Substitutions in a minibinder against a Ruminococcus rhodanese-like protein

The target is a rhodanese-like domain-containing protein from Ruminococcus.

Target sequence: MSELEMISAKMLDAYRKRNDTLLIDLRSAEEYFRYHIPGARHIDYEDTEALFGLPKNKEIILYCERGASSMARAKEMAKSGYNVKSMIGGIHAYRADASH

Starting minibinder sequence: SKAALEAEAARLEKEIAESKADLKDFKKMFREWMEEYKGKKGRKQLERILKAQQAFMEALLRDLKRELREVKAKLAQ

Modelled complex:
């Protein structure tokens, strides 16, 4: 199996600025519109059709509220051949990083 | 203000409850994945990843509980 890949919240800003990277917020639409990491697209965790329709030639970074559901989804997508990472600790880790 | 502190306490209580539920579900998933990978390559690396995520969730819960205590202390003043 492809190894499950994770990134830290500290590393995220460097990754999300790259043109070959898609940053995906898996939280609810309400949570996304209240606040989301700059540049993130919203795809609901349950919308597997949209998630598995993403391009395989891009790096996909998933995040959720606390990191658990994005890890589960990333494991599934990696098994299907996607270049995917999950951010440890989700948006809570990102907002707790003193750099923002 | 008192109203702002009360709103923050309610928000923290909700977040703590959600974090506890998520941690419980994550621990179940951790056990399931460790069993799934029993005797398979990559199990050690997977365990490291799962432990890192769990440690974050535990630290978050600890921090939220501390914040709630601080807000309640301010309300008691």
């Amino acid at each position: 199996m492809s190894e499950l890949e994770m990134i830290s919240a500290k590393m995220l800003d460097a990754y999300r600025k790259r043109n070959d990277t898609l940053l995906i917020d898996l939280r609810s639409a309400e949570e996304y519109f209240r606040y989301h990491i700059p540049g993130a697209r919203h795809i609901d965790y349950e919308d597997t059709e949209a998630l598995f329709g993403l391009p395989k030639n891009k790096e996909i970074i998933l995040y959720c509220e606390r990191g658990a559901s994005s890890m589960a989804r990333a494991k599934e997508m990696a098994k299907s051949g996607y270049n995917v990472k999950s951010m440890i600790g989700g948006i809570h880790a990102y907002r707790a990083d003193a750099s923002h | 203000s008192k109203a702002a502190l009360e709103a923050e306490a309610a928000r923290l209580e909700k977040e703590i409850a959600e974090s506890k539920a998520d941690l419980k579900d994550f621990k179940k998933m951790f056990r399931e994945w460790m069993e799934e990978y029993k005797g398979k390559k990559g199990r050690k690396q997977l365990e490291r990843i799962l432990k890192a995520q769990q440690a974050f969730m535990e630290a978050l819960l600890r921090d939220l509980k501390r914040e709630l205590r601080e807000v309640k202390a301010k309300l008691a003043q």

All structures and binding effects here are predictions from computer-generated interfaces, not measurements.

The first variant changes binder Asp22 to Asn. In the parent, meaning the best design so far, Asp22 lies against target Arg66 and forms a salt bridge with it. Computed binding goes down sharply. Asn22 makes no lasting contact with the target, and since the two side chains are similar in size, the missing negative charge is the likely cause.

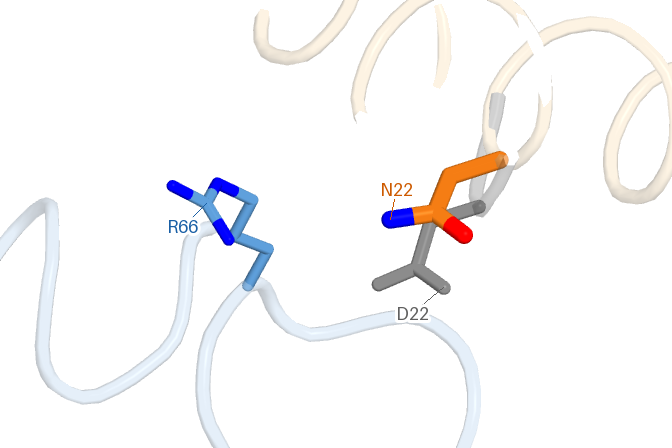
Asp22 to Asn beside target Arg66, with the old side chain gray, the new one orange and target residues blue. These views use one predicted model apiece and draw its polar contacts as dashes; some don't hold up in repeat predictions, and the text doesn't count them.

Binder Leu60, on the second helix, rests on target Arg66 and His92. Changing Leu60 to Asp leaves computed binding about the same, and the parent stays. Asp60 forms a salt bridge with Arg66, and binder Glu15 gains a backbone hydrogen bond to that arginine. The polar gains may simply offset the lost packing.

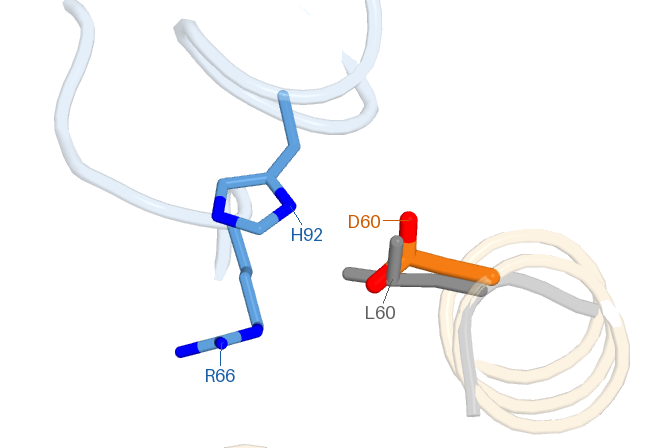
Leu60 to Asp, with target Arg66 and His92.

The next variant combines Trp33 to Tyr with Leu60 to Asp. Binder Trp33, on the first helix, covers Met71, Ala72 and Lys75 of a target helix. The result is a much poorer predicted binder. Asp60 bonds to Arg66 and His92, but Tyr33 keeps only Lys75, and binder Ile49 loses target Leu4 and Met71 as other residues settle onto Met71. Asp60 alone is neutral, so suspicion falls on the smaller ring.

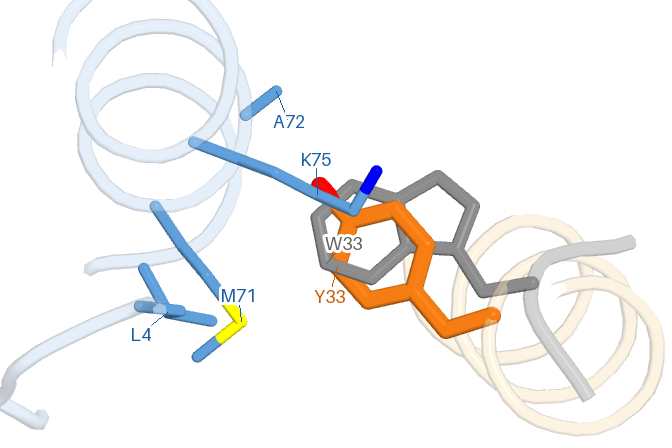
Trp33 to Tyr, with target Leu4, Met71, Ala72 and Lys75.

Glu15 to Lys is paired with Met57 to Asn. Binder Glu15 touches and hydrogen-bonds to target His92, though it sits near the like charge of target Glu65, while binder Met57 contacts target Ala68. The pair is expected to reduce affinity greatly. Lys15 finds no stable partner, Asn57 only grazes Arg66, and binder Phe56 comes off His92. Any relief of charge repulsion seems outweighed, but either substitution could be responsible.

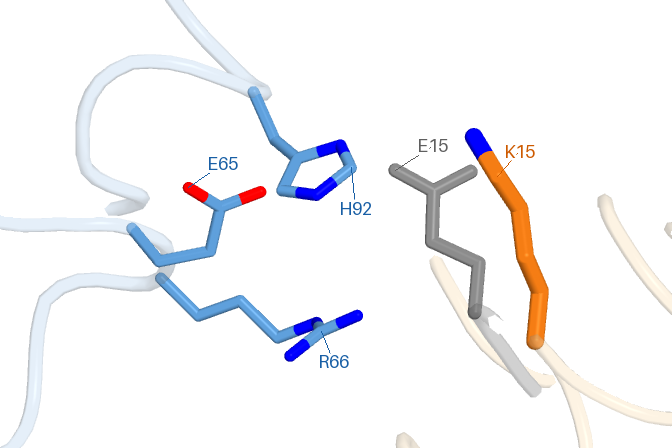
Glu15 to Lys, with target Glu65, Arg66 and His92.

Another variant makes Met29 to Trp and Gln45 to Val. Binder Met29 brushes target Ala68, Met71 and Ala72, and binder Gln45 has no consistent target contact. Computed binding goes down. Trp29 sits against Ala68, Ser69 and Ala72, and Val45 stays clear of the target, so the contacts do not explain the loss. Valine's weak preference for helices is one possibility.

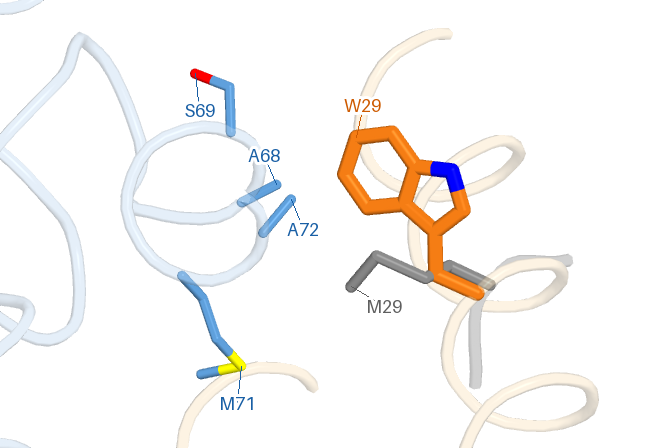
Met29 to Trp, with target Ala68, Ser69, Met71 and Ala72.

Binder Ser19 has only a glancing contact with target Arg66. With Ser19 to Gly, predicted affinity is essentially unchanged, and the substitution is not kept. Glycine skims the arginine too, suggesting that the serine hydroxyl contributes little in this parent.

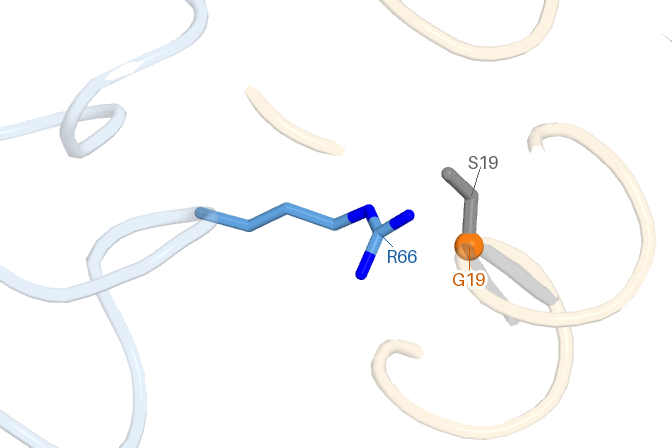
Ser19 to Gly, with target Arg66.

Gln53 to Val and Met57 to Gly both fall on the second helix. Binder Gln53 hydrogen-bonds to the backbone of target Arg66 and Gly89 and lies against Gly67 and Met71, while Met57 contacts Ala68. This variant is a far poorer predicted binder. No reliable bound arrangement emerges, so new contacts cannot be assigned. Valine cannot supply the amide's hydrogen bonds, and glycine removes packing and may loosen the helix. Either or both could matter.

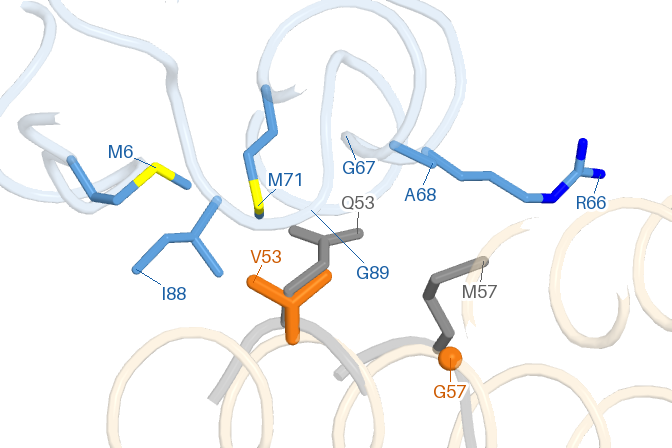
Gln53 to Val and Met57 to Gly, with target Met6, Arg66, Gly67, Ala68, Met71, Ile88 and Gly89.

Next come Glu18 to Lys and Leu60 to Phe. Binder Glu18 lightly touches target Arg66, and Leu60 rests on Arg66 and His92. Computed binding goes down steeply. Lys18 forms a salt bridge with target Glu65 but brings positive charge close to Arg66. Phe60 keeps the leucine's partners, while binder Phe56 loses His92. Repulsion and crowding are both plausible, and this variant cannot separate them.

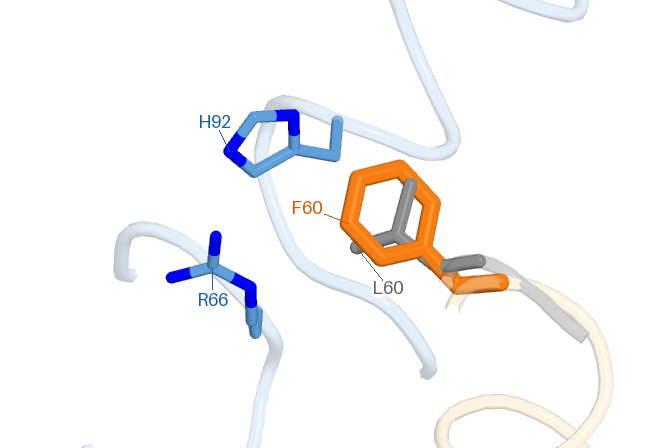
Leu60 to Phe, with target Arg66 and His92.

Binder Tyr37 lies against target Met1 and Lys75. Tyr37 to Met makes no appreciable difference to computed binding, so tyrosine remains. Met37 has no persistent contact with the target, which suggests that the ring's contacts are dispensable.

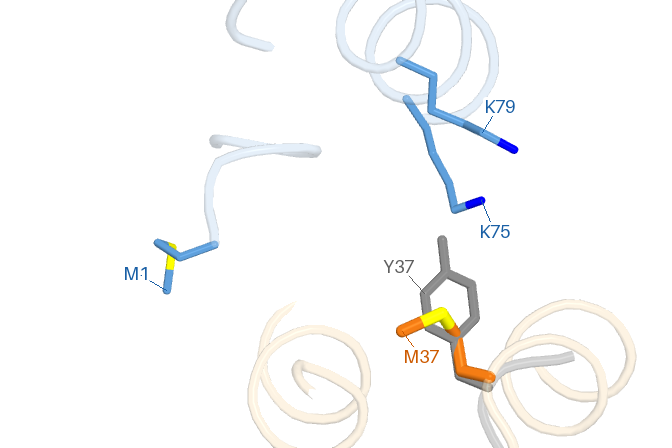
Tyr37 to Met, with target Met1, Lys75 and Lys79.

Binder Ile49, on the second helix, contacts target Leu4, Met6 and Met71. Changing Ile49 to Tyr is expected to enhance affinity, and this variant becomes the parent. Tyr49 lies along target Glu5 and Met6, while binder Leu50 takes up contact with Met71. The broad ring probably covers the target's strand well without leaving Met71 bare.

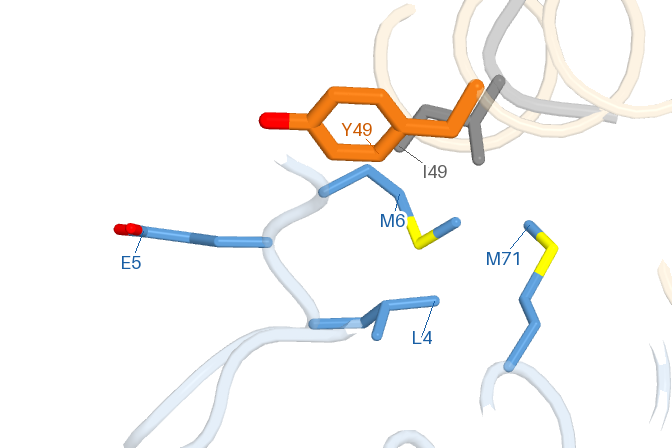
Ile49 to Tyr, with target Leu4, Glu5, Met6 and Met71.

Trp33 to Tyr now appears alone, in the parent carrying Tyr49, where the tryptophan spans target Met71, Ala72 and Lys75. It gives a poorer predicted binder. Tyr33 again reaches only Lys75. With the substitution isolated, the likely explanation is that the larger indole ring is needed to cover the nonpolar Met71 and Ala72.

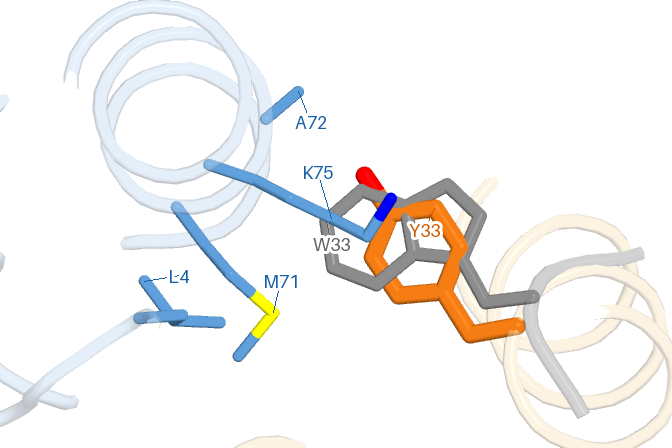
Trp33 to Tyr, with target Leu4, Met71, Ala72 and Lys75.

Gln53 to Met comes together with Phe56 to Tyr. Binder Gln53 bonds to the target backbone at Arg66 and Gly89, and binder Phe56 sits on target Gly89, His92 and Ala93. Computed binding goes down by a wide margin. Met53 contacts Met6, Gly67 and Ile88 without those hydrogen bonds, while Tyr56 bonds to His92 and the Ala93 backbone. Elsewhere, binder Glu15 loses its bond to His92, Glu18 a salt bridge with Arg66, and Phe26 its contact with Ala68. Both variants lacking Gln53 fare badly, hinting at an anchoring role, though neither isolates it.

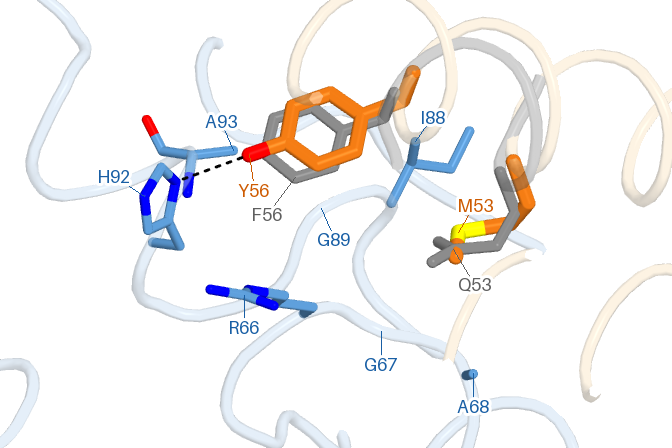
Gln53 to Met and Phe56 to Tyr, with target Arg66, Gly67, Ala68, Ile88, Gly89, His92 and Ala93.

Phe56 to Ala is combined with Leu60 to Asp. These binder residues share target His92, with Phe56 also covering Gly89 and Ala93, and Leu60 touching Arg66. Computed binding goes up, and both substitutions pass into the parent. Ala56 only skims Ile88 and Gly89, while Asp60 forms a salt bridge with Arg66 and both packs against and hydrogen-bonds to His92. Binder Glu15 gives up its bond to His92, and Glu18 and Ser19 their bonds to Arg66. Removing the ring may let the aspartate engage both partners better, but Ala56 is never tested alone, so the gain belongs to the pair.

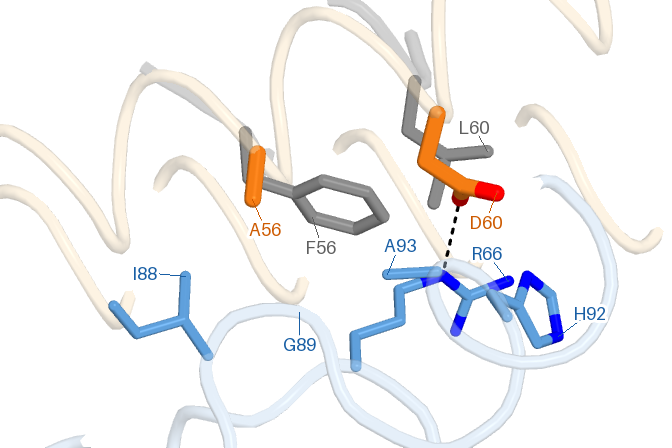
Phe56 to Ala and Leu60 to Asp, with target Arg66, Ile88, Gly89, His92 and Ala93.

Phe26 to Val accompanies Leu46 to Trp. Binder Phe26 covers target Ala68 and Met71, and binder Leu46 touches target Met1. A large reduction in affinity is expected. Val26 retains only Ala68, Trp46 reaches Leu4, Met71 and Lys75, and binder Met57 slips off Ala68. The valine may leave a gap, or the tryptophan may push the surfaces apart.

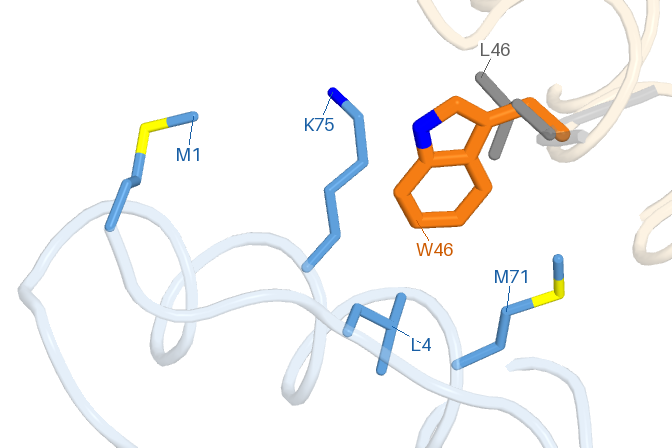
Leu46 to Trp, with target Met1, Leu4, Met71 and Lys75.

Binder Gly42, in the loop between the helices, just grazes target Met1. After Gly42 to Arg, computed binding holds level, and the parent is retained. Arg42 forms a salt bridge with target Glu3 and a hydrogen bond to the Leu4 backbone, and binder Tyr49 gains a hydrogen bond to Glu5. These bonds at the target's N-terminus may be too exposed to water to add much.

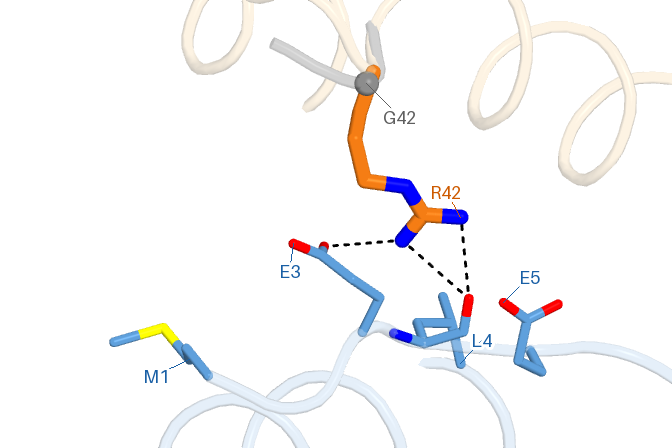
Gly42 to Arg, with target Met1, Glu3, Leu4 and Glu5.

Binder Ala56 makes only faint contact with target Ile88 and Gly89. Ala56 to Leu yields a much poorer predicted binder. Leu56 packs against Ile88, and that contact does not explain the drop. Since the flat ring of phenylalanine is accommodated in earlier parents, leucine's branched shape may fit badly here, rather than size alone being at fault.

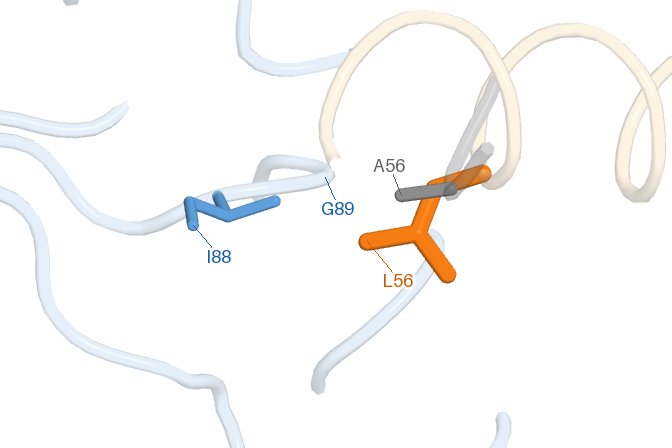
Ala56 to Leu, with target Ile88 and Gly89.

The best design overall carries Ile49 to Tyr, Phe56 to Ala and Leu60 to Asp. It is a far better predicted binder than the starting design, and its interface is modelled with confidence.

Final sequence: SKAALEAEAARLEKEIAESKADLKDFKKMFREWMEEYKGKKGRKQLERYLKAQQAAMEADLRDLKRELREVKAKLAQ

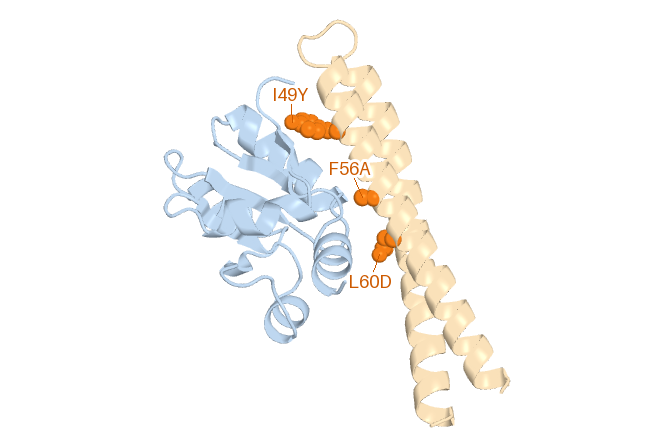
The final complex, with the target pale blue, the binder pale orange and side chains that differ from the start as orange spheres.

For this target, the predictions favor negative charge around its Arg66, from binder Asp22 and from Asp60, which also engages target His92 and is best when paired with Ala56. They favor aromatic cover at binder position 33, with tryptophan over target Met71, Ala72 and Lys75, and at 49, with tyrosine along target Glu5 and Met6. Binder Gln53, bonded to the target backbone, and Phe26 and Met57, on the patch around target Ala68, look worth keeping, although they are only changed in combinations. Binder Glu36 forms salt bridges with target Lys75 and Lys79 but is untested, and the substitutions tried at 19, 37 and 42 make little difference.

The predictions argue against neutralizing Asp22, shrinking Trp33 or placing leucine at 56, and less firmly against lysine near target Arg66. Additional contacts alone are no assurance of higher computed affinity.